The starting design was an antibody Fv modelled against a domain of human RNA-binding protein 33 (RBM33, UniProt Q96EV2). All structures and binding effects described here were computed, not measured.

Target sequence: CVVSVEGLSSSTTDAQLKSLLMSVGPIQSLQMLPQQRKAIAKFKEPAHALAFQQKFHRHMIDLSHINVALIVE

Starting design: VH: QVQLVQSGGGLVQPGGSLRLSCAASGFTFRSYTMHWVRQAPGKGLEWVSGISTSGTDTWYADSVKGRFTISRDNSKNTVNLQMNSLRAEDTAVYYCARGPYWRSGYFDYWGQGTLVTVSS VL: DVVMTQSPLSLPVTLGQPASISCRSSQSLEHLIGETYLDWYVQKPGQSPQLLIYLGSNRASGVPDRISGSGSGTDFTLRISRVEAEDVGVYYCMQALQTPYTFGQGTKLEIK

Computed backbone of the complex, before any changes:
């Protein structure tokens, strides 16, 4: 259910990223780690975490390619 | 209403400098990437430079790298292109364009263009 | 850099007839879920460029449905089903997969 998103622009807000996450499915939590250009999000359903990773890994946001990884709990 | 209004341009000798400006209105400027695209007379489009929404990251075509500097001022809603060490092949109409934060490309609004002529 | 190659470079068309423009990329423009990072733009006489198609096949706001995009991988097509006088201009494909963004050479559409 958990993804990490790395390579984010330093100006990415939680509202912007939450909107992108929710385009795939409902989330339980979002933790922004802007100093690391990173965020951790938990989806309510594991299938949505997989779908988000498959759709957005290496996607370009703010002219930078992001890396999306599934995190095993 | 979204508008991108350009200024600057003109005639300059080789080796000279020029600064282009693009003023934005009608949208939340700080939420968009900004780009410069040029078109030499009678030729096609060439992407020149891009800048992230915050201005912290910049990209350049190889043809201008080291000579041109893109910058933005989000408090004034402007994007600028500082052009140094100009060459005859830099002669073109220069357009500014906006791009969305979350999508690559998708240049949906463009400025009116400004002519830069580099000639002896 | 990704090289974009358009054909034809000149396209005279009779009013009311279809037109097709081909664009080929030097590498695949598909992302992992089959999204195609290919835009089409038109530059009408005396005007700035204008977005027509994004992600290979989606029409931008205000673009009539007689203008469509298709293709995948490295081969893409812009089709105008019925050419009208206002369609005159130069059409460009652009890869949006990665910077530096690169355009095709342009296709000049004219009424013959």
């Amino acid at each position: 259910c958990v993804v990490s998103v790395e390579g984010l622009s330093s100006s990415t807000t939680d509202a912007q990223l939450k909107s992108l996450l929710m385009s795939v499915g409902p989330i339980q939590s979002l933790q922004m780690l802007p100093q690391q250009r990173k965020a951790i999000a938990k989806f309510k359903e594991p299938a949505h975490a997989l779908a988000f990773q498959q759709k957005f890994h290496r996607h370009m946001i703010d002219l930078s390619h992001i890396n999306v990884a599934l995190i095993v709990e | 209403q979204v508008q991108l209004v350009q200024s600057g341009g003109g005639l300059v000798q080789p080796g000279g400098s020029l600064r282009l400006s693009c003023a934005a209105s009608g949208f939340t400027f700080r939420s968009y990437t900004m780009h410069w695209v040029r078109q030499a007379p009678g030729k096609g489009l060439e992407w020149v430079s891009g800048i992230s929404t915050s201005g912290t990251d910049t990209w350049y075509a190889d043809s201008v790298k080291g000579r041109f500097t893109i910058s933005r001022d989000n408090s004034k809603n402007t994007v600028n292109l500082q052009m140094n060490s100009l060459r005859a092949e830099d002669t073109a109409v220069y357009y500014c364009a906006r791009g969305p934060y979350w999508r690559s490309g998708y240049f949906d609004y463009w400025g009116q263009g400004t002519l830069v002529t580099v000639s002896s | 850099d990704v090289v974009m190659t358009q054909s034809p470079l000149s396209l005279p068309v009779t009013l009311g007839q279809p037109a097709s423009i081909s664009c080929r990329s030097s590498q695949s423009l598909e992302h992992l879920i089959g999204e195609t990072y290919l835009d089409w733009y038109v530059q009408k006489p005396g005007q700035s460029p204008q977005l027509l198609i994004y992600l290979g096949s989606n029409r931008a706001s205000g673009v009539p449905d007689r203008i469509s995009g298709s293709g995948s991988g490295t081969d893409f097509t812009l089709r105008i089903s019925r050419v009208e006088a206002e369609d005159v201009g130069v059409y460009y494909c652009m890869q949006a997969l990665q910077t530096p963004y690169t355009f095709g050479q342009g296709t000049k559409l004219e009424i013959k």

H: and L: mark heavy- and light-chain residues, target residues have no prefix, and numbering runs sequentially along each chain.

The Fv sat across the target stretch from His57 to His65. H:Thr33, H:His35, H:Trp59 and L:Tyr101 surrounded Leu63, while H:Thr53 and H:Tyr101 hydrogen-bonded to Asp62. H:Asp57 formed a salt bridge with Arg37, H:Ser104 rested on Met60, and the light chain reached Gln54 and Lys55 in a neighboring helix. This design was the first template, the running best on which mutations were made and against which they were judged.

Design 1 carried H:Gly50Leu + H:Thr53His, both in CDR-H2. The glycine had grazed Leu63, and the threonine had hydrogen-bonded to Ser11 and Asp62. Predicted binding was weaker, and the template stayed. No reliable pose emerged, so crowding by the larger side chains was only a possible explanation.

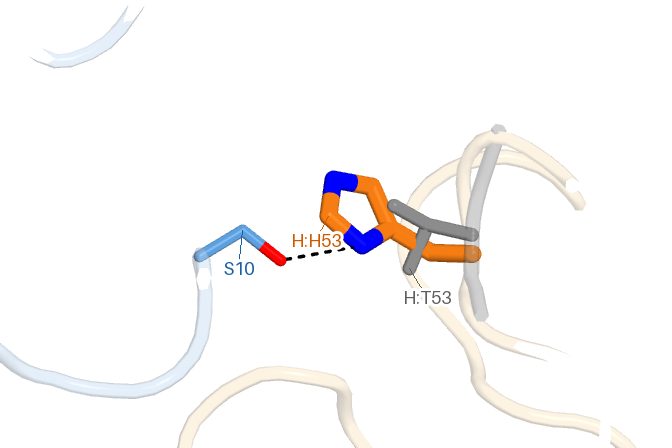
H:Thr53His near Ser10, with the old binder overlaid on the new pose, the old side chain gray, the new one orange and target residues blue. Each close-up shows one of several predicted models, with close polar atoms joined by dashes; the description keeps to bonds found in a majority of the models.

Design 2 combined H:Thr56Asp + H:Trp59His. The threonine had made slight contact with Ser10, and the tryptophan had lain against Leu63. The pair gave a predicted gain and became the template. H:Asp56 hydrogen-bonded to Ser10, while H:His59 kept the Leu63 packing and added a hydrogen bond to that residue's backbone. Both plausibly supplied polar partners for the target's loops, though this comparison could not divide the credit.

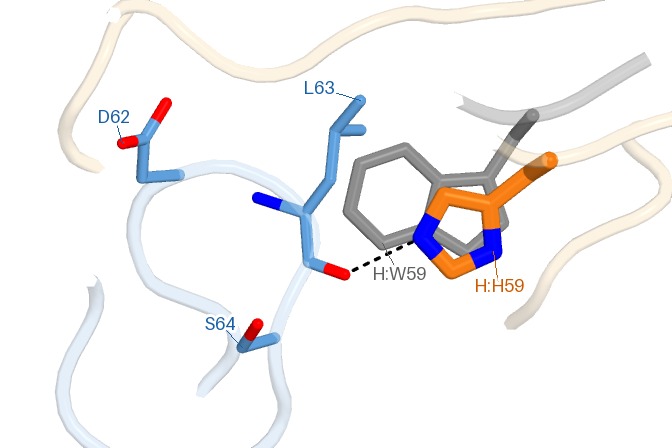
H:Trp59His beside Asp62, Leu63 and Ser64.

In design 3, H:Thr33Trp + H:Thr53Arg replaced a CDR-H1 threonine that packed against Asp62 and Leu63 and the CDR-H2 threonine bonded to Ser11 and Asp62. It was predicted to bind far worse and was dropped. Its contacts could not be assigned with confidence. Arginine might seem a natural partner for Asp62, but there was probably too little room for such large residues.

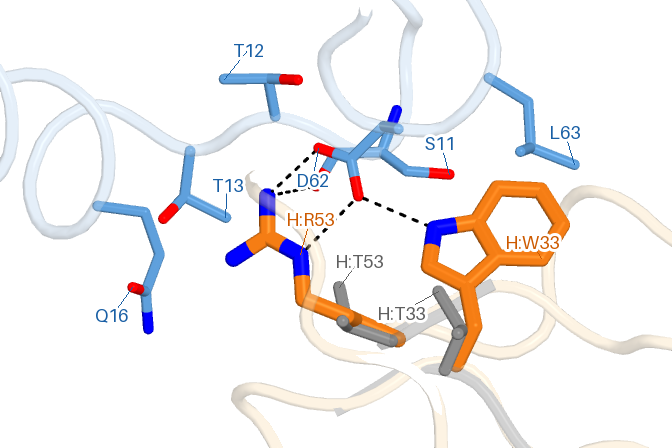
H:Thr53Arg and H:Thr33Trp near Ser11, Thr12, Asp62 and Leu63, with the old binder overlaid on the new pose.

Design 4 introduced H:His59Val + L:Gln98Leu. The histidine had held Leu63 by packing and a hydrogen bond, and the glutamine had brushed Met60 and His65. Predicted binding was essentially unchanged, so the template was kept. Valine only skimmed Leu63, and leucine only skimmed His65. Elsewhere, L:Ile33 gained packing on Lys55 and H:Trp102 lost it on Leu20. The contacts did not clearly explain why losing the histidine was tolerated.

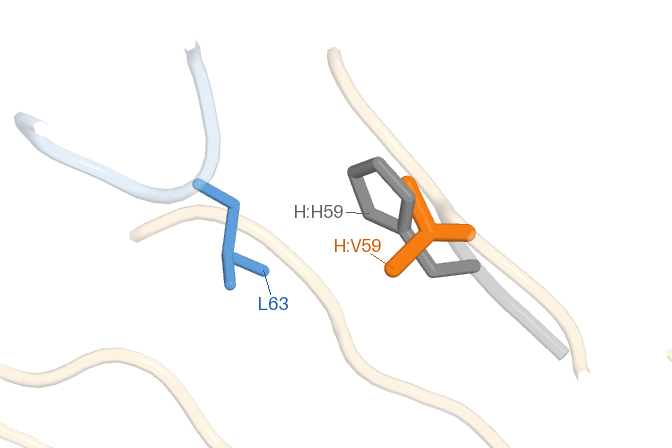
H:His59Val next to Leu63.

Design 5 paired H:Thr53Lys + H:Ser104Ile, changing the partner of Ser11 and Asp62 and the CDR-H3 serine on Met60. The combination was computed to be unfavorable and was set aside. The pose was again too uncertain to read. Histidine, arginine and lysine at H:53 had each accompanied a loss, suggesting that bulk or basic character fitted poorly there, although none was tested alone.

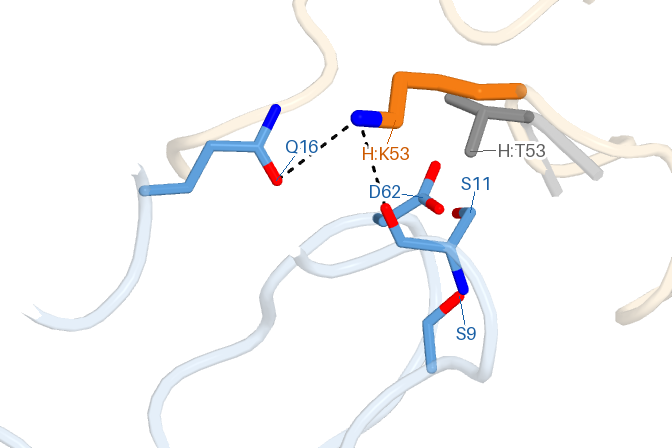
H:Thr53Lys among Ser9, Ser11, Gln16 and Asp62.

Design 6 made H:Thr53Gly + L:Ile33Ser. The threonine had both bonded to and packed against Asp62, besides bonding to Ser11, and the isoleucine had leaned on Gln54. Predicted binding was stronger, and both mutations entered the template. Glycine retained a backbone hydrogen bond to Asp62, and the serine packed against Lys55. H:Tyr101 left Gln16 and gained hydrogen bonds to Ser11 and the Thr12 backbone. Removing the threonine side chain may have let the tyrosine settle against this loop, but the light-chain mutation could also have contributed.

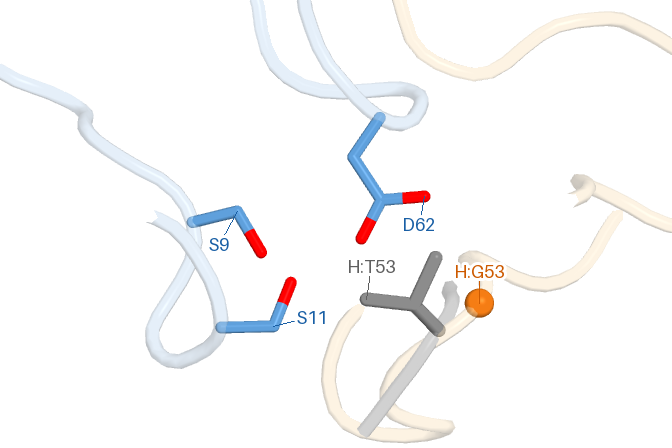
H:Thr53Gly with Ser9, Ser11 and Asp62.

Design 7 was the single reversion H:Asp56Thr, at the residue hydrogen-bonded to Ser10. It was predicted to impair binding, and the aspartate stayed. Threonine scarcely reached Ser10, and the backbone bond from L:Leu97 to His65 also disappeared. This isolated a contribution from the aspartate, probably because its carboxylate was a good acceptor for the serine hydroxyl.

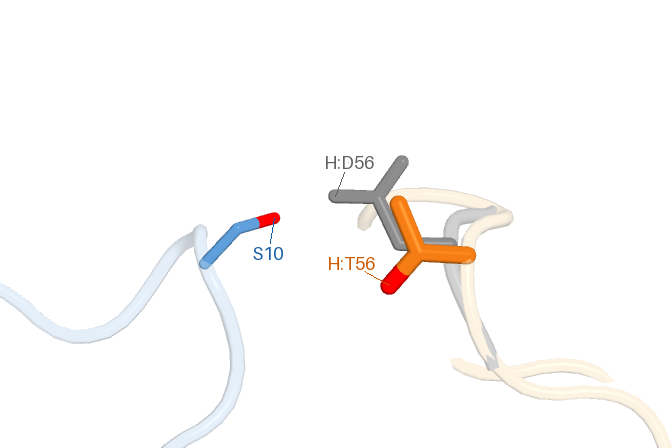
H:Asp56Thr opposite Ser10.

Design 8, H:Asp56Tyr + L:Leu97Phe, altered the same Ser10 partner and the leucine whose backbone bonded to His65. The result was a predicted loss, leaving the template as it was. Tyrosine lay against Arg37 instead of bonding to Ser10, and the salt bridge from H:Asp57 to Arg37 was lost. Phenylalanine made no lasting target contact. The aromatic rings seemed to disrupt polar contacts while offering little in exchange.

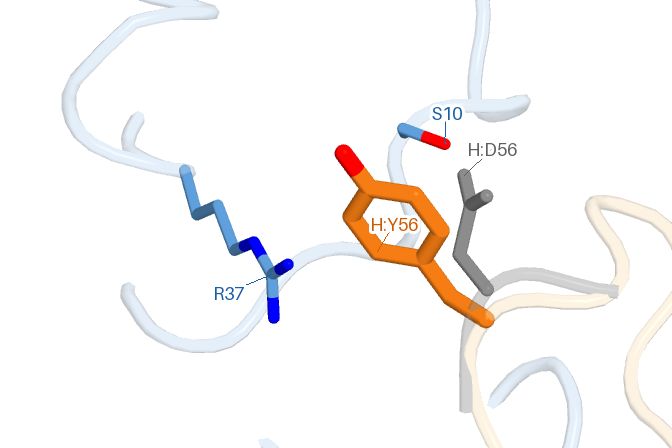
H:Asp56Tyr with Ser10 and Arg37.

Design 9 tested H:Trp102Tyr in CDR-H3. The tryptophan had packed against Gln16, Leu20 and Ile61, with its backbone bonded to the target's His59. This design was predicted to bind worse and was not kept. Tyrosine preserved the backbone bond but not the packing, and neighboring H:Tyr101 lost its bonds to Ser11 and the Thr12 backbone. The smaller, more polar ring probably could not cover this partly hydrophobic patch as the indole had.

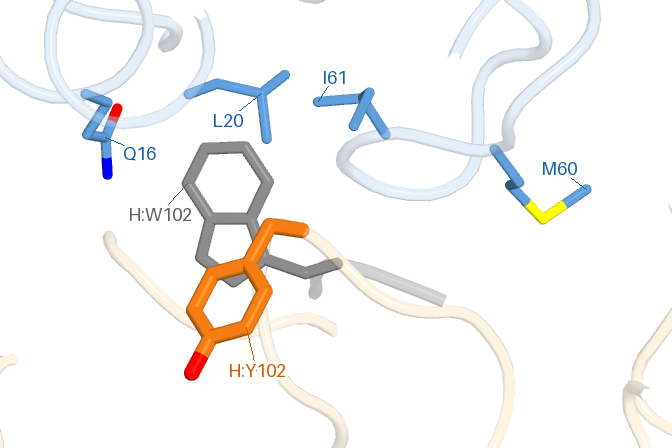
H:Trp102Tyr facing Gln16, Leu20, Met60 and Ile61.

Design 10 brought H:Ile51Thr + H:Arg103Ala to residues that had only grazed Leu63 and Met60, respectively. The computed effect was about neutral, and neither mutation was adopted. Both replacements remained at the fringe of the interface, which probably explained the tolerance. H:Asp57 exchanged its Arg37 salt bridge for a hydrogen bond to Ser9.

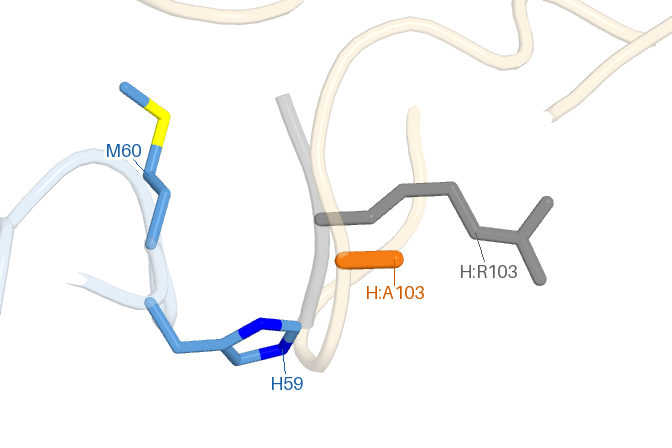
H:Arg103Ala near the target's His59 and Met60.

Design 11 carried H:Arg103Asn + L:Thr99Trp, where both old residues had made only glancing contact with Met60. Predicted binding was far stronger, and this became the template. The asparagine stayed peripheral, but the tryptophan packed against both Met60 and Leu63. H:Ser52 also gained packing on Leu63, H:Ser54 bonded to Asp62, and H:Tyr101 bonded to Ser9. Covering two hydrophobic side chains with an indole was the likeliest reason, though the mutations were not separated here.

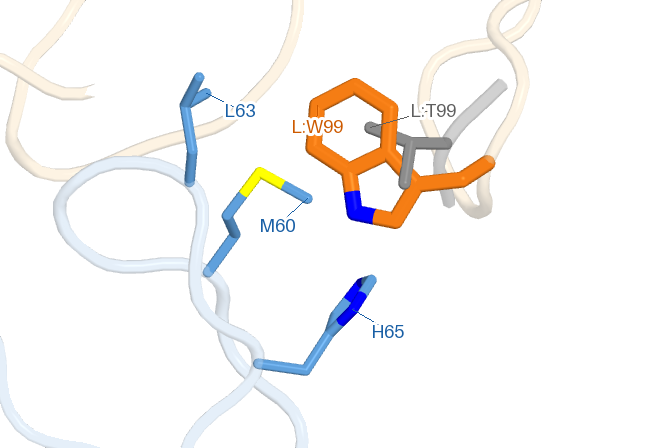
L:Thr99Trp beside Met60, Leu63 and His65.

Design 12 combined H:Asp56Tyr + H:Trp102Gln. In this template, the aspartate had bonded to the side chain and backbone of Ser10, and the tryptophan had covered Gln16 and Ile61. A large predicted loss followed, and the design was discarded. Tyrosine merely packed against Ser10, while glutamine hydrogen-bonded to the target's His59 without replacing the indole's packing. Both mutations probably contributed, given the earlier single substitutions at these positions.

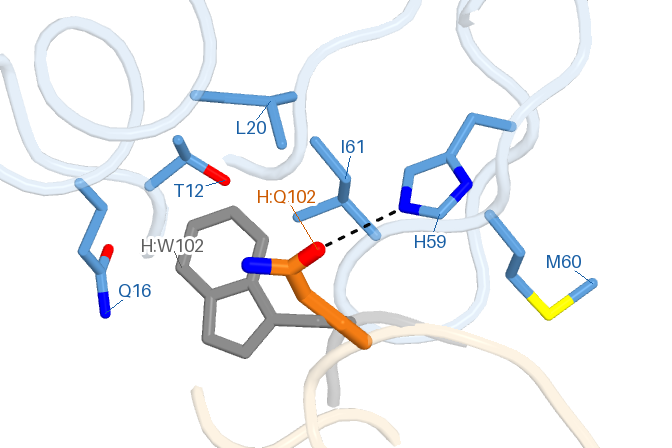
H:Trp102Gln with target residues including Gln16, Leu20, His59 and Ile61.

Design 13 made H:His59Leu alone, replacing the ring that lay against Leu63 and bonded to its backbone. The mutation was computed to be highly unfavorable, so histidine remained. Leucine kept the packing but lost the hydrogen bond. Nearby, H:Ser52 lost its Leu63 packing, and H:Ser54 lost bonds to Ser9 and Asp62. Valine had also lacked the histidine's bond yet was tolerated in design 4, so the cost may have depended on how CDR-H2 sat in this template, or been masked earlier by the accompanying mutation.

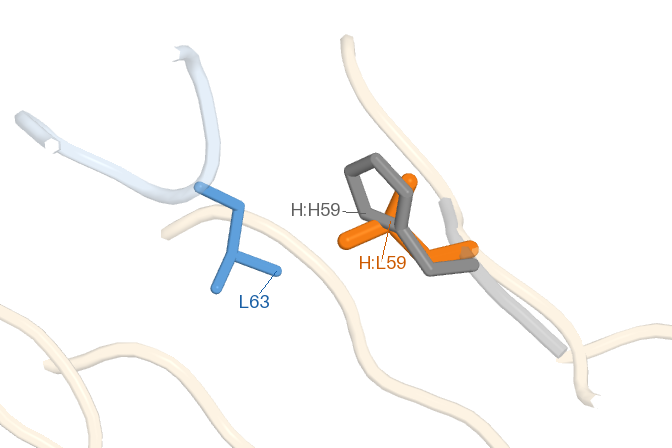
H:His59Leu next to Leu63.

Design 14 applied L:Trp99Leu to the residue spanning Met60 and Leu63. Predicted binding was weaker, and the tryptophan was retained. Leucine packed only against Met60, and H:Ser52 lost its packing on Asp62 and Leu63. Hydrophobic character alone appeared insufficient without the reach of the indole.

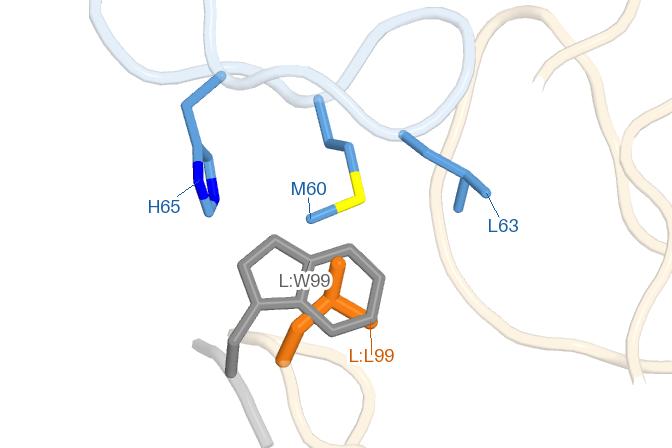
L:Trp99Leu with Met60, Leu63 and His65.

The best design overall was design 11, which differed from the start by H:Thr53Gly + H:Thr56Asp + H:Trp59His + H:Arg103Asn + L:Ile33Ser + L:Thr99Trp. It was predicted to bind far better than the starting design, with moderate confidence in the modelled interface.

Final design: VH: QVQLVQSGGGLVQPGGSLRLSCAASGFTFRSYTMHWVRQAPGKGLEWVSGISGSGDDTHYADSVKGRFTISRDNSKNTVNLQMNSLRAEDTAVYYCARGPYWNSGYFDYWGQGTLVTVSS VL: DVVMTQSPLSLPVTLGQPASISCRSSQSLEHLSGETYLDWYVQKPGQSPQLLIYLGSNRASGVPDRISGSGSGTDFTLRISRVEAEDVGVYYCMQALQWPYTFGQGTKLEIK

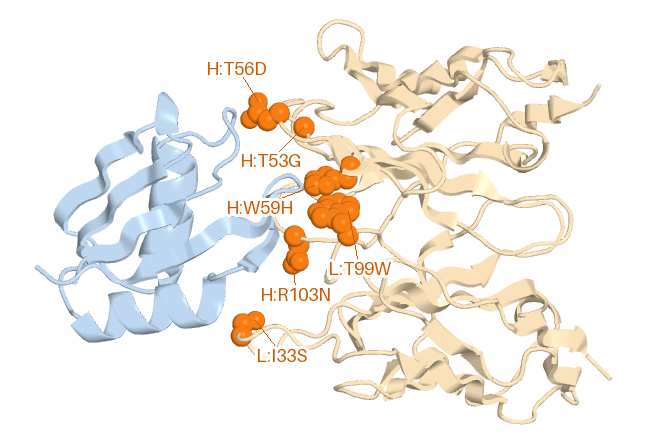
The final complex, with the target pale blue, the binder pale orange and side chains that differ from the start shown as orange spheres.

The predictions favored a binder that covered the target's Met60, Ile61 and Leu63 with broad aromatic rings and met Asp62 and the Ser9 to Thr12 loop with hydrogen bonds. That meant tryptophan at L:99 and H:102, aspartate at H:56 facing Ser10, and histidine at H:59 against Leu63. H:Tyr101, never varied, linked the serine-rich loop to Asp62. Small residues appeared to suit H:53, although that position was always mutated alongside another, while H:51 and H:103 tolerated the substitutions tried. The predictions argued against bulky or basic residues crowded near Asp62, tyrosine at H:56, leucine at H:59, and smaller replacements for either tryptophan.